# Tuning a minibinder against a VPS37 C-terminal domain-containing protein

The binder covers a long helical face of this VPS37 C-terminal domain-containing protein, along with the neighbouring helices and the C-terminal tail. The surface mixes aromatic and aliphatic patches with lysines and arginines.

Target sequence: MSSFTPELHSSTPPAPPPKGGSHDVSSISTPTTSSSPPPAPFLPRPLPNDGQIVSATSTPPPLTVSEPIPDPGDGWLPEILRDKSTQDLADILANPVLLNALAHAPTSSRDSTKTSHANLSAALDQNTQLAKQLRSAEARLAHQRSTTQAQLLATHALERQWRQKQSDMDHALAPFSPASLYQQLAQGVQEQALVCQAMEESFLEGGGAGVDGVPASERELTEWIRRYREAKVLCYLRQERKERWDEGRVGGWR

Starting binder, a four-helix design of 94 residues: GGGFEDKEDYKDIAEDVFRNKSLKEQKKIVKAMKGVLDEFEEELENLIEIFEEEIEEDGDEELEELLEELKEHLKEVKFAKELAKKFKEILKNS

Co-folded model of the target and the binder:
Amino acid sequence: MSSFTPELHSSTPPAPPPKGGSHDVSSISTPTTSSSPPPAPFLPRPLPNDGQIVSATSTPPPLTVSEPIPDPGDGWLPEILRDKSTQDLADILANPVLLNALAHAPTSSRDSTKTSHANLSAALDQNTQLAKQLRSAEARLAHQRSTTQAQLLATHALERQWRQKQSDMDHALAPFSPASLYQQLAQGVQEQALVCQAMEESFLEGGGAGVDGVPASERELTEWIRRYREAKVLCYLRQERKERWDEGRVGGWR
Amino acid sequence: GGGFEDKEDYKDIAEDVFRNKSLKEQKKIVKAMKGVLDEFEEELENLIEIFEEEIEEDGDEELEELLEELKEHLKEVKFAKELAKKFKEILKNS
């Protein structure tokens, strides 16, 4: 007996109406899934490439910063010095300004230091790009979730409105529901059988269609025959209709 | 039930029951049915249109099942409107 049609058993709708407003939110999912998930849909989908960004579950491994300073190797001597004559080297060693310039020149830095800085800078850039991609993916997921939730709320509101209207219709039509109509049909079969029996008994006792002690005129008899045939036709029709209903051969709107 | 013939038997039974009602009851029944059925048919058609648009954009299996239920209810409303029309004819001729 939930909020819908009155008859439970026959057909009724109620399979748990759905409770209320859900015309079938549950049936949307082949009924049952209360698990329309909370989050809407941001079910963890397979978005692998978005999965690349994205499944919020996949974080790239942290960049491992190597231990300290690698050995400078064979290239630690600035290349500009390799072509210098002995005298030129002596001049450079005697000039503190030139030594200082060589130590700070971009080409004189140790290659391992430049390589470490470049690797760190590349890793920071990569992390920045991944963070931007993750932020964008989060924004898209939040938008999809919000849109899906709004659609579900609108659907539930429409289902509730529809169920109220269906209830109003069922109330107005209750006398013609299958159960009520069958009961009225069965009563009508019984009543008409009694009418026909009463007409037969009245005819036999009254000497036909006449009144007490007076023979019926031809007109009175003809009228009684017409009424009796009409009554008998209705009796047969009601009985046939009830038999067809009992055999499951009568459809209905529900 | 079965096909169209089965529904004609239901209509015949409903008409017989309606003819057995008093004139006052007949008028009450027709008034109640007419007041509800036109509005309900219009609302169902609107809901069906909304669901068809949603399914076209995002074919969700749950929405398709709800759409089919709404279409079945629309058929039921149209059947009930056929009954109401017949009851009105009976009332006019009584």

Every structure and binding effect here comes from prediction, so each is presumably a reasonable guess, but none is a measurement. Each mutant is compared with the parent, meaning the best design so far.

## Helix 3 and target K165

The first mutant is E43A/L83M. Binder E43 only grazes target Q161 and K165, while L83 rests on target W253. Predicted affinity is higher, and this mutant becomes the parent. A43 sits against K165, M83 keeps the W253 contact, and binder V36 gains target D168. A small side chain may let helix 3 settle closer, though either mutation could be responsible.

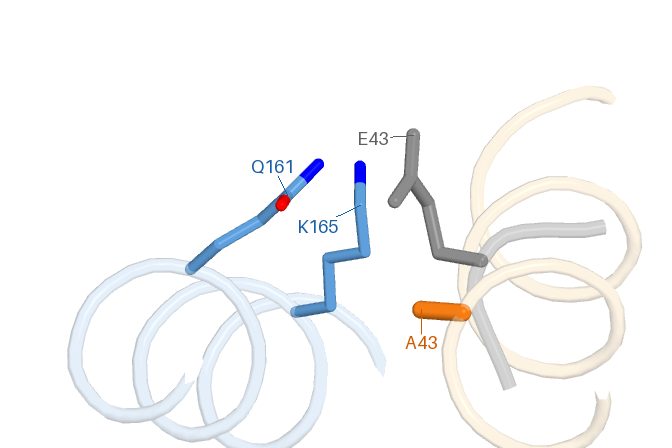
E43A beside target Q161 and K165, with the old side chain gray, the new one orange and target residues blue. In every panel, a dashed line is a polar contact in that particular model; only those that persist from model to model count as bonds in the text.

In D6Y/F40Y, binder D6 starts against target R249 and V250, with a backbone hydrogen bond to G251, and F40 lies among target W162, K165, Q166 and M169. Predicted affinity is about unchanged, so the parent stays. The binder shifts, but both tyrosines keep the old contacts. Y40 adds a hydrogen bond to W162, which may only repay the cost of removing water from its hydroxyl.

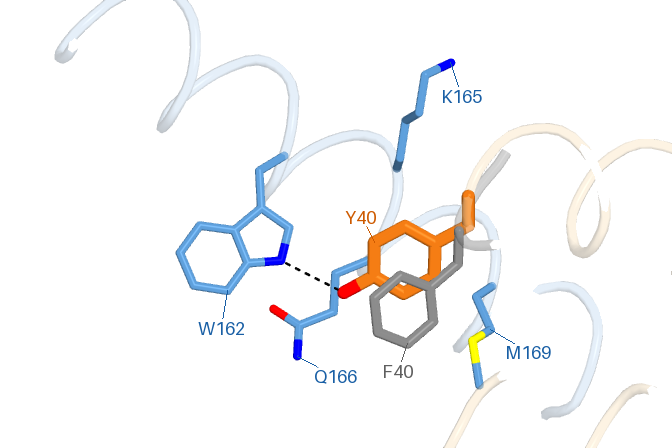
F40Y among target W162, K165, Q166 and M169.

## Helix 1 and the target's C-terminal region

D12Y/I13L alters binder D12, which brushes target R241, and I13, which nestles among target L181, L185, R241 and W245. The mutant is a far poorer predicted binder, with no reliable placement on the target. Leucine's different branching may not fit the pocket, or the lost charge near R241 may matter.

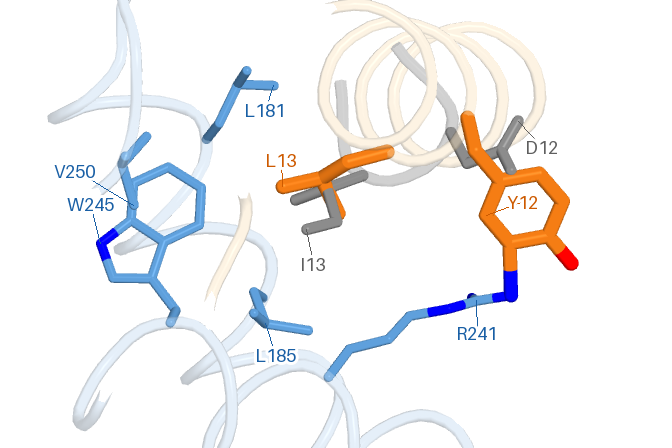
I13L and D12Y near target L181, L185, R241 and W245.

I13V/I50T shortens the same pocket residue and replaces binder I50, which just reaches target L158. It underperforms in silico. V13 keeps L181, L185 and W245 but loses R241, and T50 makes no lasting contact. The binder moves, and despite new salt bridges, its Y10 leaves target P178, W245 and V250. An underfilled pocket may loosen helix 1.

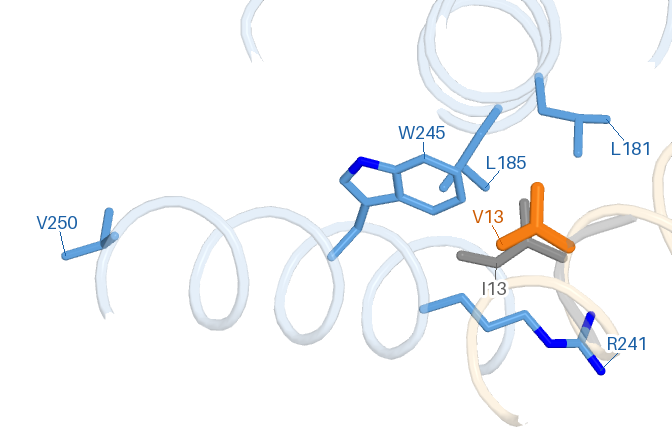
I13V among target L181, L185, R241 and W245.

D6Q/N20H changes binder D6, on the target's tail, and N20, in glancing contact with target E191 and R238. Predicted affinity is lower. In a shifted complex, Q6 trades R249 and V250 for contacts with G251 and G252, while H20 only skims R238. Binder E76 also loses target W253, so a poorer fit to the tail is one possible cause.

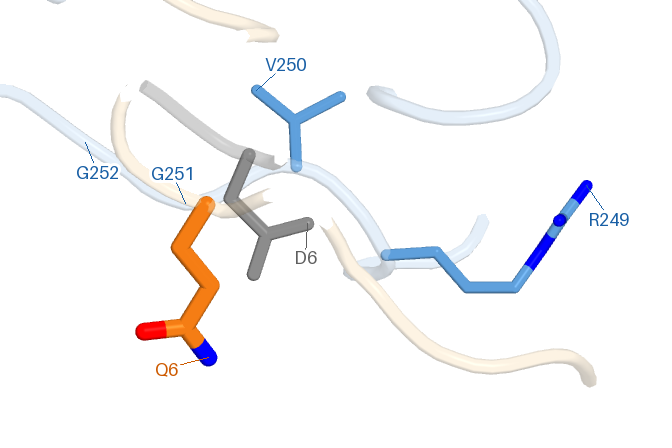
D6Q beside target R249, V250, G251 and G252.

D6T/D16M removes the same tail-binding aspartate along with binder D16, which forms a salt bridge with target R238. This mutant underperforms badly in silico. T6 has no stable partner, and M16 lies against target L185. The binder is displaced, and its Y10 loses P178 and a hydrogen bond to the target's F176 backbone. Removing two acids from beside an arginine-rich surface plausibly upsets the alignment of helix 1.

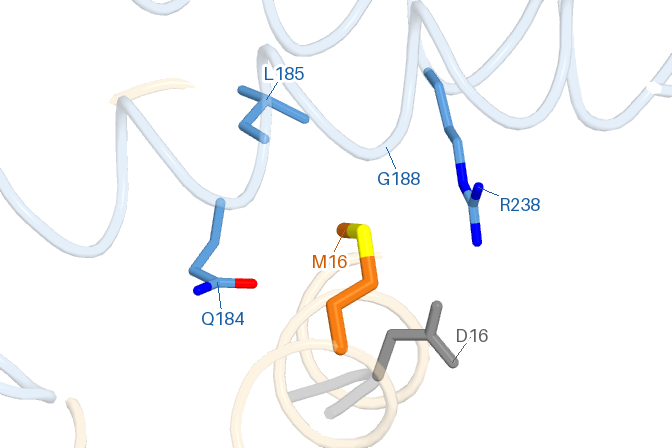
D16M near target L185 and R238, with the old binder laid onto the new pose.

## Around target W162

In L44T/D60E, binder L44 leans on target W162, while the loop residue D60 has no regular target contact. The mutant outperforms the parent in silico and takes its place. T44 forms a hydrogen bond with W162, and E60 stays clear of the target. A small hydroxyl-bearing side chain can pair with the indole NH, making T44 the likelier contributor, though it is not tested alone.

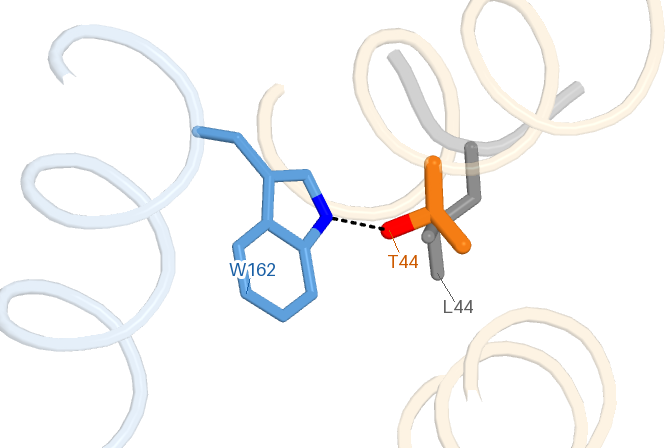
L44T beside target W162.

F40L/E76K replaces binder F40, which spans target W162 to M169, and E76, which touches target W253. Predicted affinity is much lower. L40 keeps K165, Q166 and M169 but no longer reaches W162. K76 leaves W253 for target R254, bringing like charges together, and the salt bridge from binder D12 to target R241 disappears. Lost packing and charge repulsion could both contribute.

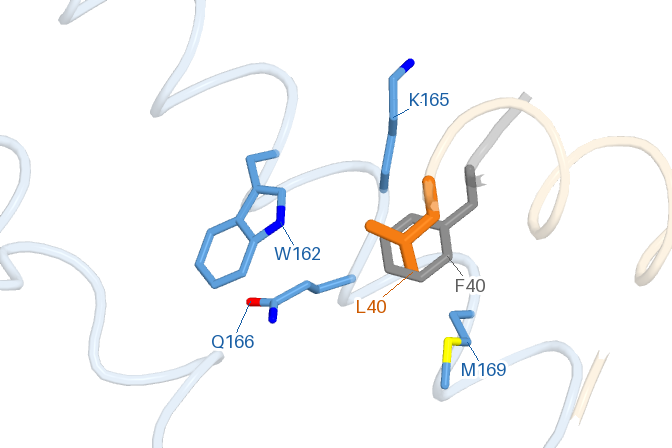
F40L among target W162, K165, Q166 and M169.

L47Y/L70Q changes two binder leucines that touch target W162, with L47 also meeting L158. It is a comparable predicted binder and is not carried forward. With some movement of the binder, Y47 adds target P13 and E159, and Q70 hydrogen-bonds to W162. These positions seem to accept polar groups without a net gain.

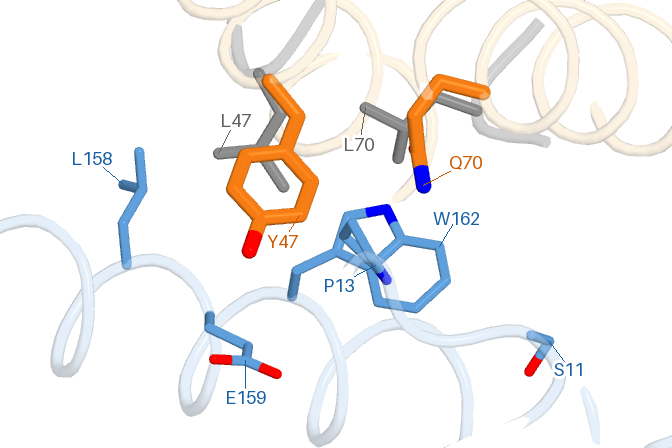
L47Y and L70Q near target P13, L158, E159 and W162.

## Target F176 and the contacts on either side

I29R/E39R puts arginines in place of binder I29, which rests on target F176, and E39, which pairs with target K165. The result is a much poorer predicted binder, and no dependable complex emerges. R29 would put a charge on a hydrophobic patch, and R39 would turn attraction into repulsion.

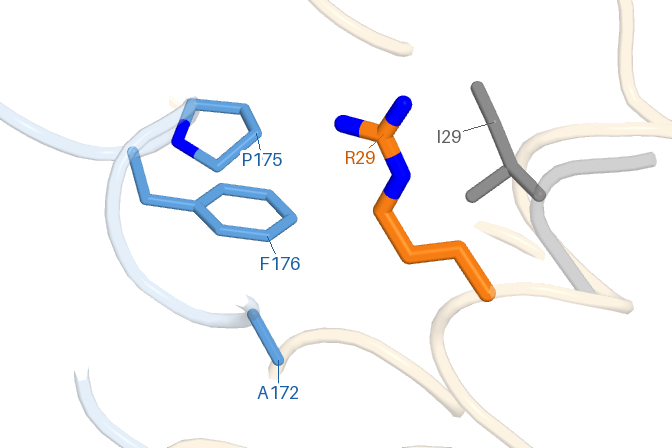
I29R near target A172, P175 and F176.

I13W/N20Y brings aromatic rings to binder I13, in the pocket by target L181 and L185, and to N20, at the margin near E191 and R238. Predicted affinity falls sharply, and the binding arrangement becomes uncertain. Tryptophan is probably too bulky here. All three replacements of I13 accompany predicted losses, although each comes with a second mutation.

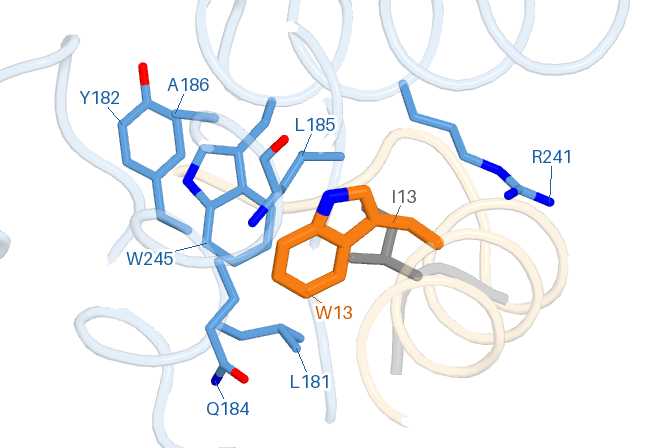
I13W among target L181, L185, R241 and W245, with the mutant laid onto the earlier design's pose.

K7E/T44L reverses the charge of binder K7, which lightly contacts target G251 and G252, and undoes T44, the hydrogen-bond partner of target W162. It underperforms by a wide margin in silico, with no trustworthy bound structure. Earlier parents dock with L44, which casts suspicion on K7E. Another acid might destabilize the already acidic helix 1, but lysine's light contacts do not explain so large a change.

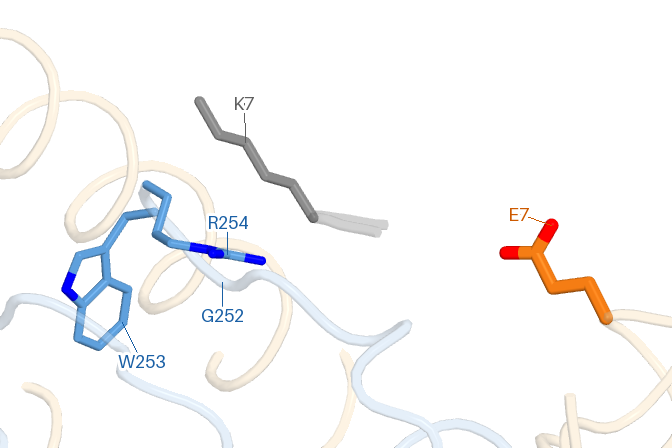
K7E near target G252, W253 and R254, with the mutant laid onto the earlier design's pose.

## Target W162, M169 and the tail

I50A/H73A trims binder I50, at the fringe of target L158, and H73, which lies against target W162. Predicted affinity holds about level, and the parent is retained. Both alanines make only faint contacts, while binder A43 gains W162 and L47 gains target E159. Neighbours may be compensating for the lost bulk.

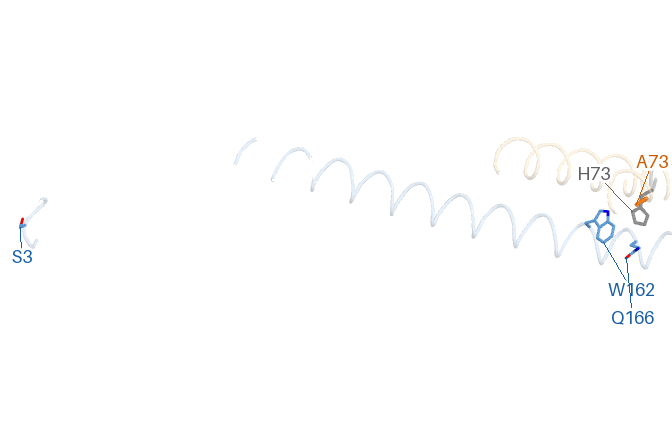
H73A near target W162 and Q166.

A14R/F40M alters binder A14, which faces target F176 and L181, and F40, in its site between target W162 and M169. The mutant performs on a par with the parent in silico and is set aside. M40 keeps all of phenylalanine's partners, including W162, which leucine misses, so reach may matter more than aromaticity. R14 gives up F176 but hydrogen-bonds to the target's W253 backbone as the binder repositions.

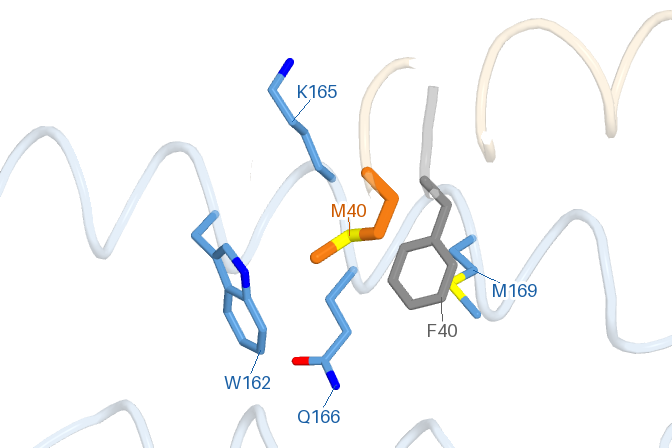
F40M among target W162, K165, Q166 and M169.

In D6E/E76F, binder D6 starts on target R249 and V250, and E76 on target W253. Predicted affinity is similar, so the parent remains. E6 moves to G251, and F76 spreads across target M169, L173, W253 and R254. Binder F79 loses W253, so the new ring may partly be replacing existing packing.

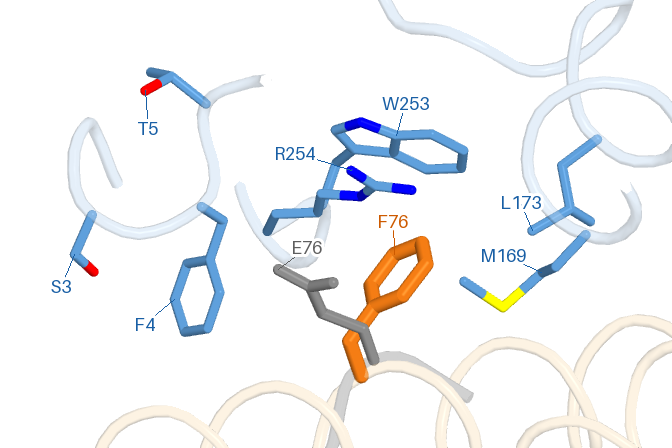
E76F among target M169, L173, W253 and R254.

D12K/F40S changes binder D12, salt-bridged to target R241, and F40, the ring between target W162 and M169. This is a far weaker predicted binder, whose position on the target cannot be trusted. Lysine would repel R241, and serine would leave a largely hydrophobic site empty. Either could suffice.

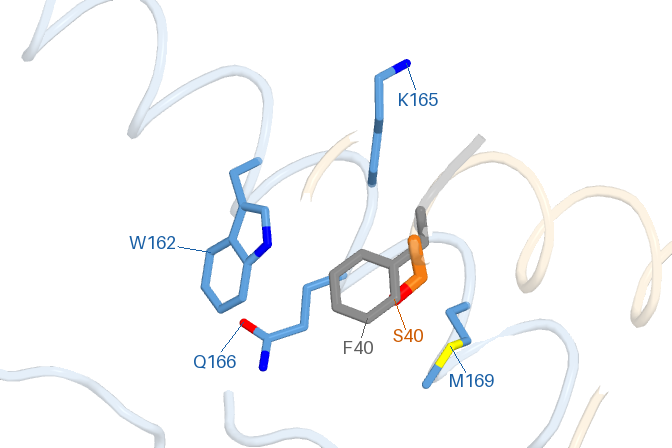
F40S among target W162, K165, Q166 and M169, with the mutant laid onto the earlier design's pose.

L66N/A80K replaces binder L66, which touches target I28, and A80, which touches target L173. Predicted affinity changes little, and the parent stands. N66 meets target F4 instead, and K80 keeps L173 while reaching W253. The binder shifts and its A14 loses target F176, so gains and losses may cancel.

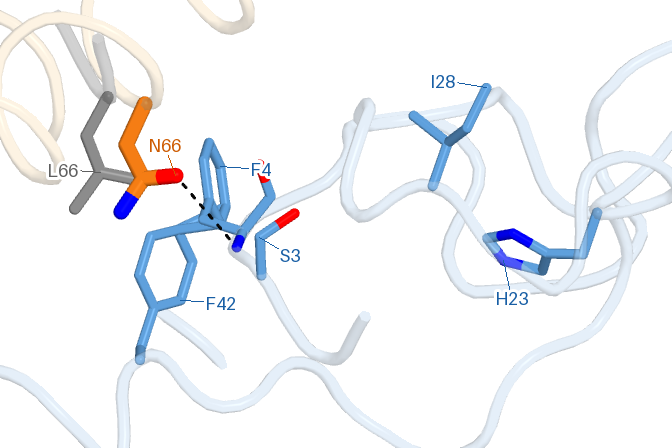
L66N near target F4 and I28.

## What the target wants

The best design carries E43A/L44T/D60E/L83M. It is a better predicted binder than the starting design, and its modelled interface is confident.

Final sequence: GGGFEDKEDYKDIAEDVFRNKSLKEQKKIVKAMKGVLDEFEEATENLIEIFEEEIEEDGEEELEELLEELKEHLKEVKFAKEMAKKFKEILKNS

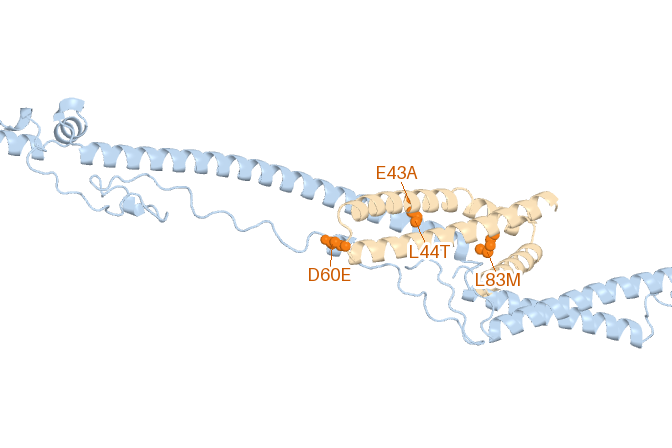
The final complex, with the target pale blue, the binder pale orange and side chains that differ from the start as orange spheres.

Because the mutations come in pairs, preferences at single positions are inferences. On helix 1, the predictions favor isoleucine at binder position 13, in the pocket formed by target L181, L185, R241 and W245. They also favor keeping Y10 against the target's F176 backbone and tail, and the acids D9, D12 and D16 opposite target R244, R241 and R238. Binder I29 helps cover target F176 with a hydrophobic side chain.

On helix 3, the predictions favor a side chain at position 40 that reaches from target W162 to M169: phenylalanine, tyrosine or methionine. Around it, they favor a small residue at 43, a threonine at 44 to hydrogen-bond with W162, and an acid at 39 facing target K165. Binder positions 47, 66, 70, 73 and 80 appear more permissive.

The changes to avoid, on these predictions, are reshaping position 13, using leucine or serine at 40, putting a charge at 29, and placing basic residues at 12, 39 or 76, near the target's own positive charges. Reversing the charge of binder K7 also looks risky.